User: A phenylalanine on one of the target's helices sits among several side chains of my nanobody. The target is a DUF1150 family protein from Alphaproteobacteria. How is this site held?

Target: MNTPFERFSPDQFAALGVDRLAYVRPAIVDGCNVYTIHNADGNKIGMMAERDIAFAAVKQHDMEPVSVH

Starting nanobody: QVQLQESGGGSVQPGGSLTLSCAASGYIDNILAMGWFRQAPGKENEGVAAIFADTGRTTYADSVKGRFTISRDNAKDTVYLRMNSLKPEDTAIYYCASKSVPEGTDGVPDYWGQGTQVTVSS

Backbone model:
């Protein structure tokens, strides 16, 4: 049906529980270095000053943290 | 920005074993998770197994639990799917996929390999 270059339904990863991940990305907000937290769909769901604090917050919400650039 | 190459497919009798490999290249530091999906002729895509990039946690579809194992190498650029106790209903094209964050964007696209055929028949 679909070619390898078309996205399969996003729900396929969700059925495997990957929707419970959050990624932590360095960013500059109002001139400050911070770490933004995003859900598996790319929506920003939080922000912390330190990467380790962001990771801890993600784990406290029963999500899997992943660092990205 | 992520390129995926599957290998290891083939034909096997019921009860047999195969191990699939998926090599990732490109911006592999931004891979959030990698997984295996399959599509049998005339059927929708089905998730098989996934592994998280940092923690190494694994998940499986109920239909393959106890028979399939996903793993990765220490360099985290290759994932494997060890398939044991194969059944005819496991016959499908198996695709490696990654959920990744491309450089310079806020999207989280999925990247897909070309697929490798697994056939389980007498």
């Amino acid at each position: 049906m679909n070619t390898p270059f078309e996205r399969f339904s996003p729900d396929q990863f969700a059925a495997l529980g990957v929707d419970r991940l959050a990624y932590v990305r360095p960013a500059i907000v109002d001139g400050c270095n911070v770490y933004t937290i995003h859900n598996a769909d790319g929506n920003k769901i939080g922000m912390m000053a330190e990467r380790d604090i962001a990771f801890a917050a993600v784990k406290q919400h029963d999500m899997e943290p992943v660092s990205v650039h | 920005q992520v390129q995926l190459q599957e290998s290891g497919g083939g034909s096997v009798q019921p009860g047999g074993s195969l191990t699939l490999s998926c090599a990732a290249s490109g911006y592999i530091d931004n891979i959030l998770a990698m997984g295996w999906f399959r599509q049998a002729p005339g059927k929708e895509n089905e998730g098989v197994a996934a592994i998280f990039a940092d923690t190494g946690r694994t998940t499986y579809a109920d239909s393959v639990k106890g028979r399939f194992t996903i793993s990765r190498d220490n360099a985290k650029d290759t994932v494997y799917l060890r398939m044991n106790s194969l059944k005819p209903e496991d016959t499908a094209i198996y695709y490696c996929a990654s959920k990744s964050v491309p450089e310079g964007t806020d999207g989280v696209p999925d990247y897909w390999g070309q697929g490798t055929q697994v056939t389980v028949s007498s």

Reply: That residue is target F13, numbering sequentially along each chain rather than by an antibody scheme. Binder F37, A97, K99 and D110 surround it. Elsewhere, the binder's CDR loops cover target strand residues L21, Y23, E64 and V66. The structures and all effects on binding described here come from computation, not from experiment. Each variant is compared with the template, the best design so far, which begins as your starting nanobody.

User: What happens with binder G35->L + T55->A + R57->K?

Reply: G35 in CDR1 only grazes target F13. In CDR2, T55 hydrogen-bonds to target E64, and R57 forms a salt bridge with it. The combination is predicted to be neutral, so the template stays. The pose shifts, with L35 resting against target F13 and V18, while the polar bonds to E64 disappear. Added hydrophobic contact may offset their loss.

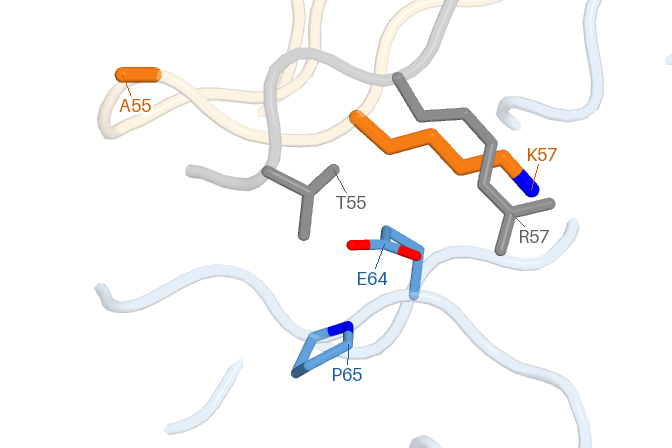
Binder R57->K + T55->A near target E64 and P65, with old side chains gray, new ones orange and target residues blue. Here and below, any dashes link polar atoms that lie close in one sampled model; some don't hold up in repeat predictions, and the text doesn't count them.

User: And R57->K alone?

Reply: R57 lies against target E64 as well as pairing with its charge. Lysine is predicted to be tolerated, but is not carried forward. It still touches E64 without the salt bridge, and other contacts appear, including binder W112 with target F5. The salt bridge therefore seems dispensable here.

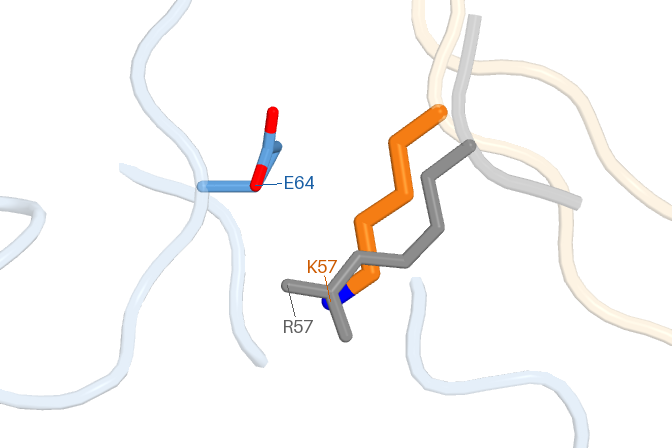
Binder R57->K beside target E64.

User: How about T55->D + G56->D + K99->R?

Reply: T55 bonds to target E64, G56 has no lasting contact, and K99 in CDR3 lies against target F13 and V18. This variant is predicted to be damaging and is set aside. It yields no reliable binding pose. Acidic groups near E64 could be repelled, but the effects of the substitutions cannot be separated here.

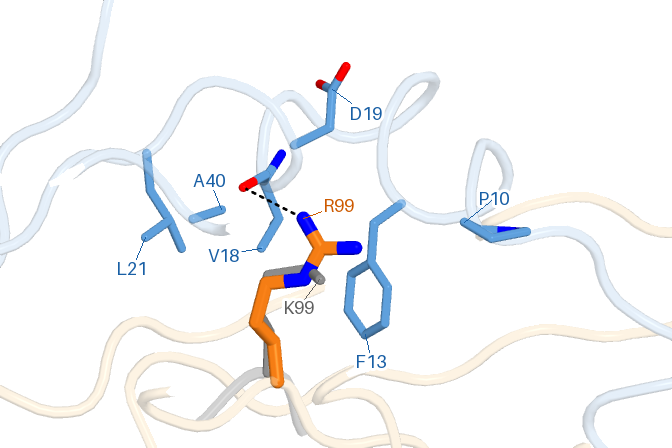
Binder K99->R among target F13, V18, L21 and A40.

User: What does L32->F do?

Reply: L32 in CDR1 nestles among target L21, Y23 and V66, a hydrophobic patch on the strands. Phenylalanine is predicted to be strongly deleterious, so leucine stays. The binder can no longer be placed with confidence. Perhaps a large, rigid ring cannot fit where the more flexible leucine does.

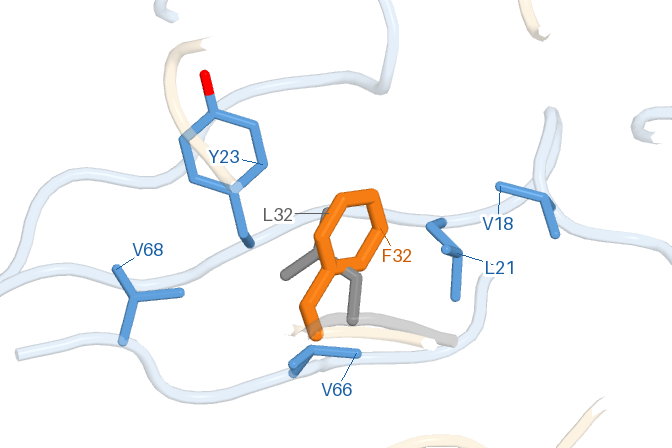
Binder L32->F facing target L21, Y23 and V66.

User: What about T55->D by itself?

Reply: The threonine touches target E64 and hydrogen-bonds to it. Aspartate is predicted to be damaging, leaving the template unchanged. The pose is uncertain, but charge repulsion is a plausible cause, since a hydroxyl that can donate a bond becomes a carboxylate beside another carboxylate. That also fits the earlier neutral combination containing uncharged alanine here.

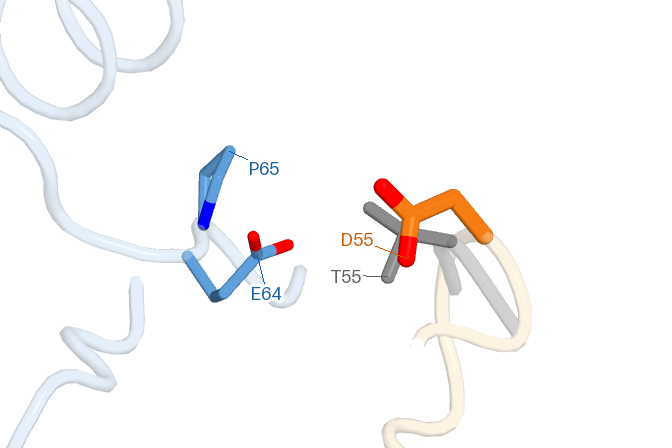
Binder T55->D near target E64 and P65, with the variant laid onto the template's pose.

User: And D54->Y?

Reply: D54 in CDR2 sits against target V66 and hydrogen-bonds to the backbone of target S67. The substitution is predicted to be deleterious and is dropped. No trustworthy pose emerges. Tyrosine may be too long and bulky to reproduce the short carboxylate's backbone bond.

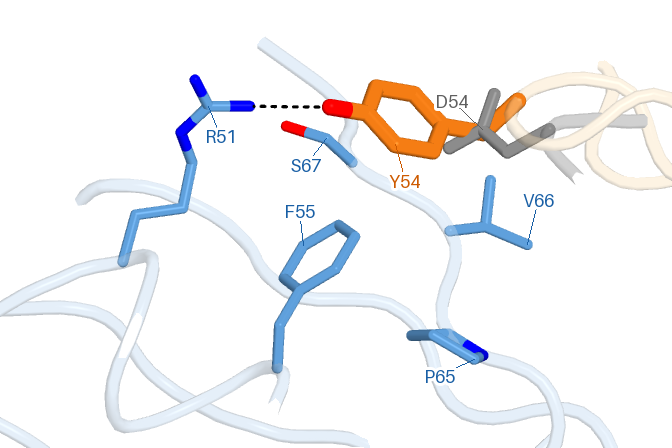
Binder D54->Y near target R51, F55, V66 and S67.

User: How does A97->I fare?

Reply: A97, at the base of CDR3, touches target F13. Isoleucine is predicted to be tolerated, and the template keeps alanine. I97 still meets F13, as binder A50 now does, but binder F37 loses target Q12, F13 and L16. The extra bulk appears to trade one set of contacts for another.

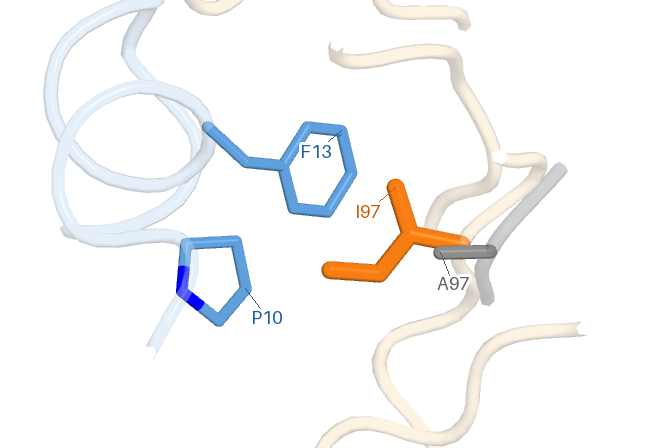
Binder A97->I beside target P10 and F13.

User: And its neighbor, S98->F?

Reply: S98 only brushes target F13. This change is predicted to be neutral and is not adopted. The ring finds no steady partner, so it may point away from the target. Binder P102 gains target G42, while other contacts lapse, including binder D110 with target F13.

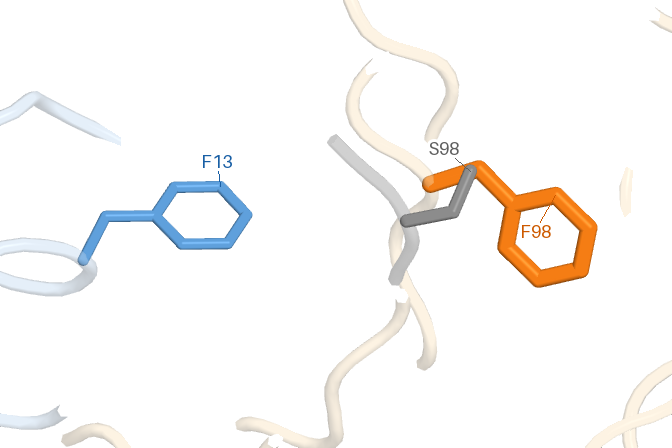
Binder S98->F near target F13.

User: What comes of D29->Q + G35->W + S98->P?

Reply: D29 in CDR1 rests on the target's terminal H69, while G35 and S98 skim target F13. The set is predicted to be damaging, and the template stands. With no dependable pose, the cause is open. Tryptophan could crowd the target helix, or proline could distort the base of CDR3, but no substitution is isolated.

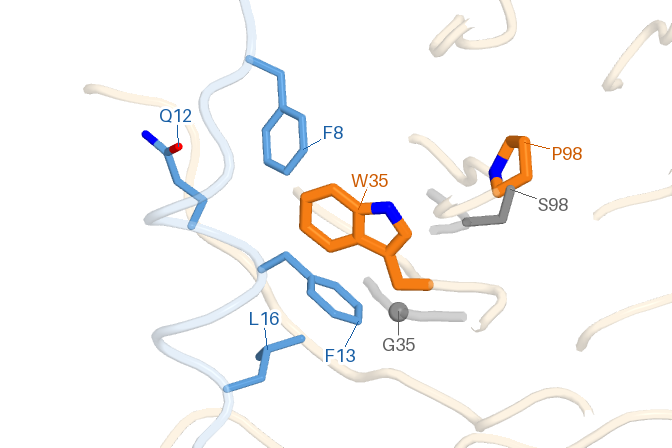
Binder G35->W + S98->P near target F8, Q12, F13 and L16.

User: What about D29->E + A97->G + D110->H?

Reply: D29 contacts target H69, and both A97 and D110 contact target F13. This variant is predicted to be tolerated, without replacing the template. E29 and G97 hardly reach those partners, whereas H110 lies against target P10 and F13. Binder K99 leaves target F13 and V18 for A40, bonding to its backbone. Gains and losses seem to balance.

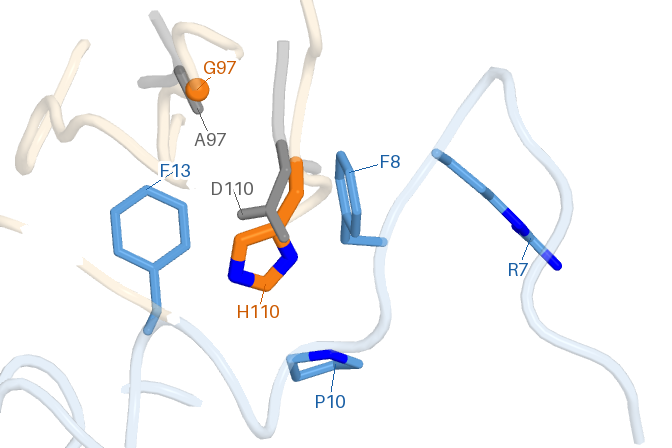
Binder D110->H + A97->G near target F8, P10 and F13.

User: What if the substitution is L32->V?

Reply: L32 occupies the patch formed by target L21, Y23 and V66. Valine is predicted to be deleterious, so leucine is retained. The pose is unresolved, but a shorter chain that branches near the backbone may not reach the patch. Together with the phenylalanine result, this suggests that shape matters here as well as hydrophobicity.

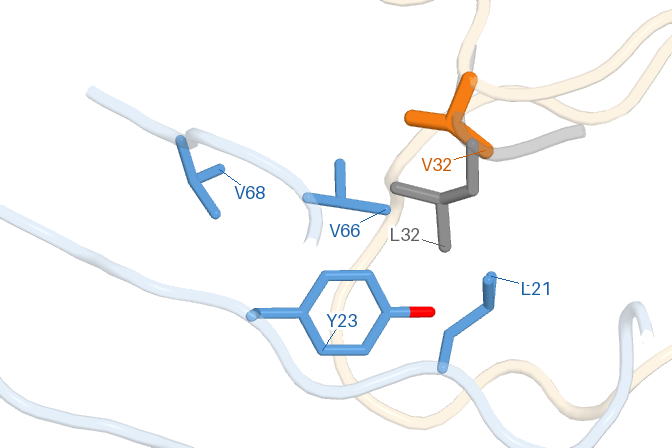
Binder L32->V facing target L21, Y23, V66 and V68.

User: And F52->V?

Reply: F52 in CDR2 presses against target V18, L21 and E64. Valine is predicted to be advantageous, and this variant becomes the template. V52 keeps the same partners. Binder A50 gains target F13, binder Y95 reaches target P4, and binder R57 bonds to the backbone of target G17. In exchange, binder A33 and K99 lose target V18, and binder N45 loses its backbone bond to target Q12. A smaller hydrophobic group may let the surrounding surfaces settle together more comfortably.

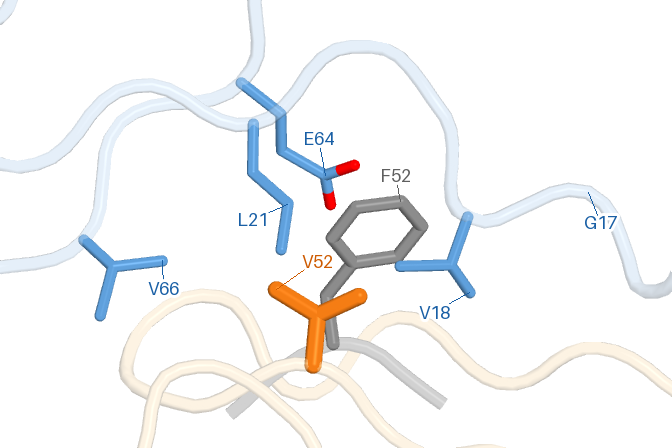
Binder F52->V among target V18, L21 and E64.

User: What does G107->S do on that template?

Reply: G107 in CDR3 makes only glancing contact with target D41. Serine is predicted to be beneficial and joins the template. It merely grazes target Y23 itself, but its neighbors engage: the backbone of T105 bonds to target R25, D106 forms a salt bridge with R25, and V108 rests on Y23. Serine is less flexible than glycine, so it may favor a loop shape suited to this strand.

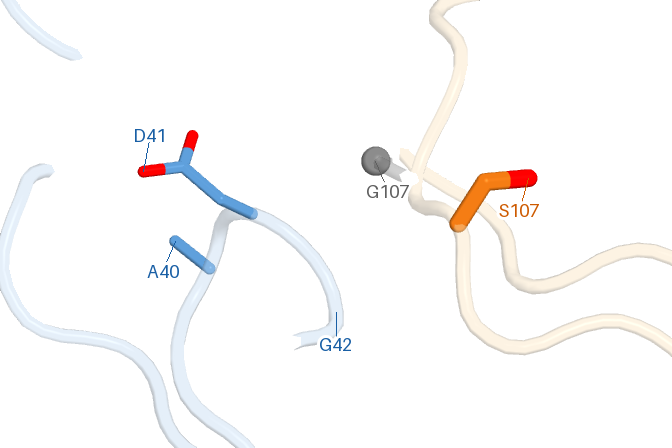
Binder G107->S near target A40, D41 and G42.

User: How about D54->L?

Reply: D54 still touches target V66 and bonds to the backbone of target S67. Leucine is predicted to be damaging and is not kept. It contacts target F55 and V66 but cannot make the hydrogen bond. Binder A50 and V52 also lose target L16 and V18, respectively. As with tyrosine, hydrophobic bulk seems a poor exchange for a short polar anchor.

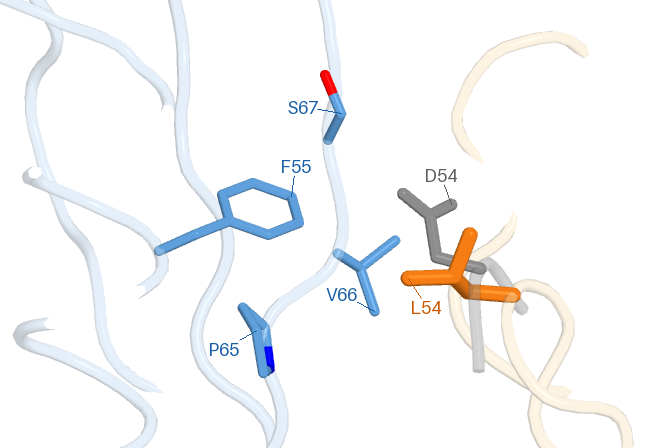
Binder D54->L beside target F55, V66 and S67.

User: And L32->F + T55->N + R57->K?

Reply: L32 sits on target L21, Y23 and V66, and T55 now only skims target E64 and P65. R57 pairs with E64 and bonds to the backbone of target G17. The combination is predicted to be severely damaging, so the template holds. No convincing pose is available. L32->F is the likeliest cause, given its large predicted penalty alone, though the other substitutions may contribute.

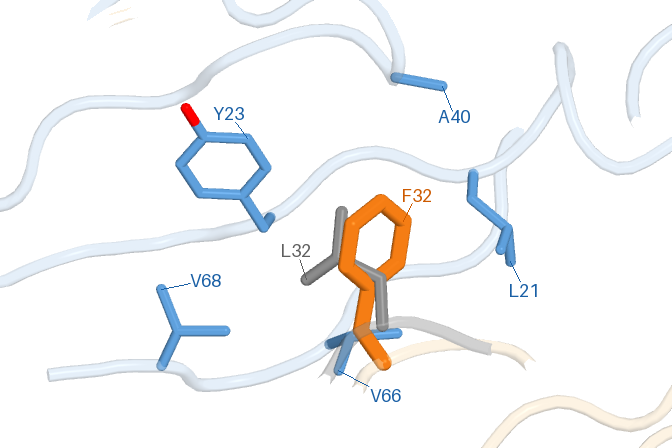
Binder L32->F among target L21, Y23, A40 and V66.

User: What happens with P109->K?

Reply: P109 in CDR3 has no persistent contact with the target. Lysine is predicted to be advantageous and is carried into the template. It has no steady partner either, yet binder D54 gains a salt bridge with target R51, and binder V101 reaches target V68. Local contacts do not explain the result. Removing proline's backbone constraint might let the loop adjust.

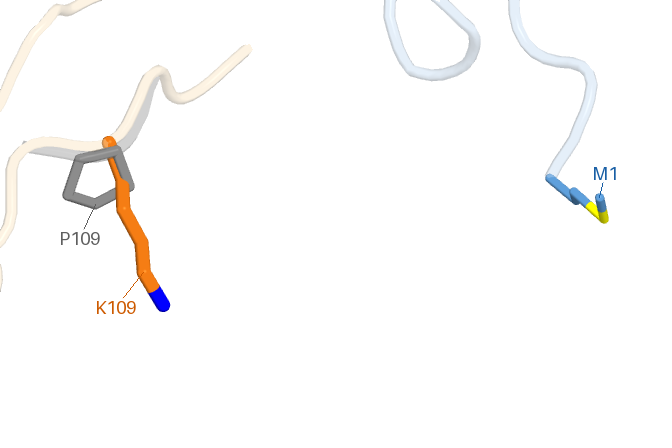
Binder P109->K shown with target M1.

User: And N30->A + A53->Y + D106->V?

Reply: N30 touches target V68 and bonds to the backbone of target H69, while A53 brushes target V66. D106 pairs with target R25, touches target H38 and bonds through its backbone to target Y23. The set is predicted to be beneficial and becomes the template.

A30 keeps the V68 contact, and Y53 still only brushes V66. V106 gives up the salt bridge, keeps the Y23 bond and meets target G42. Binder D29 gains a backbone-to-backbone bond with H69, binder L32 extends to V68, and binder D54 reaches target F55, although some contacts vanish, such as binder A33 with target F13. A closer fit at the target's C-terminus may help, but no single substitution can take the credit.

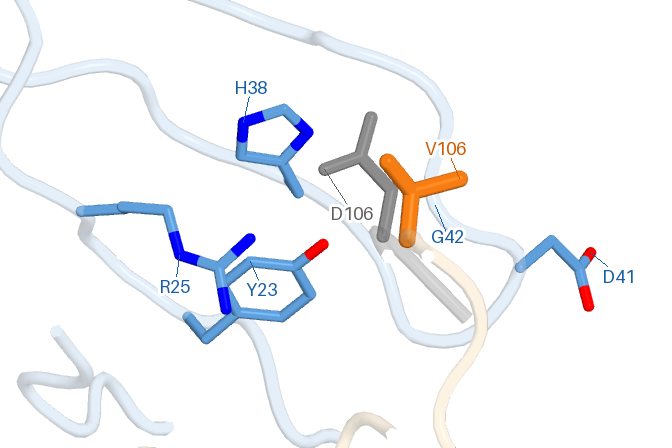
Binder D106->V near target Y23, R25, H38 and G42.

User: Which design comes out best overall?

Reply: The one carrying N30->A + F52->V + A53->Y + D106->V + G107->S + P109->K. Together these are predicted to be strongly advantageous over the start, and the interface is modelled with confidence.

Final nanobody: QVQLQESGGGSVQPGGSLTLSCAASGYIDAILAMGWFRQAPGKENEGVAAIVYDTGRTTYADSVKGRFTISRDNAKDTVYLRMNSLKPEDTAIYYCASKSVPEGTVSVKDYWGQGTQVTVSS

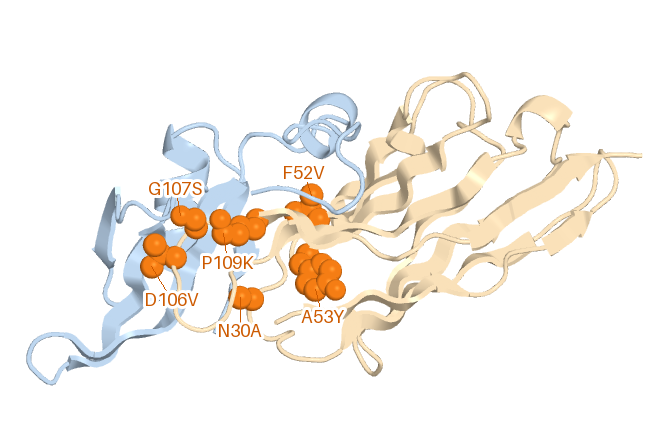
The whole final complex, with the target pale blue, the binder pale orange and side chains that differ from the start as orange spheres.

User: So what does this target want from a binder?

Reply: The predictions favor covering both the helical and the strand hydrophobic patches. Binder F37, A50, A97, K99 and D110 surround target F13, with aromatic Y95 and W112 against target F8. Extra bulk at binder 97 or 98 brings no predicted gain. On the strands, they favor leucine at binder 32 and the compact valine over phenylalanine at 52.

Around those patches, they favor aspartate at binder 54, facing target R51 and the backbone of S67. Binder T55 and R57 complement target E64, though that salt bridge appears optional. In CDR3, they favor serine at 107 and lysine at 109, perhaps through loop shape, with residues 106 to 108 hydrogen-bonding to target Y23, D41 and A40.

They disfavor phenylalanine or valine at binder 32, tyrosine or leucine at 54, and aspartate at 55 beside target E64.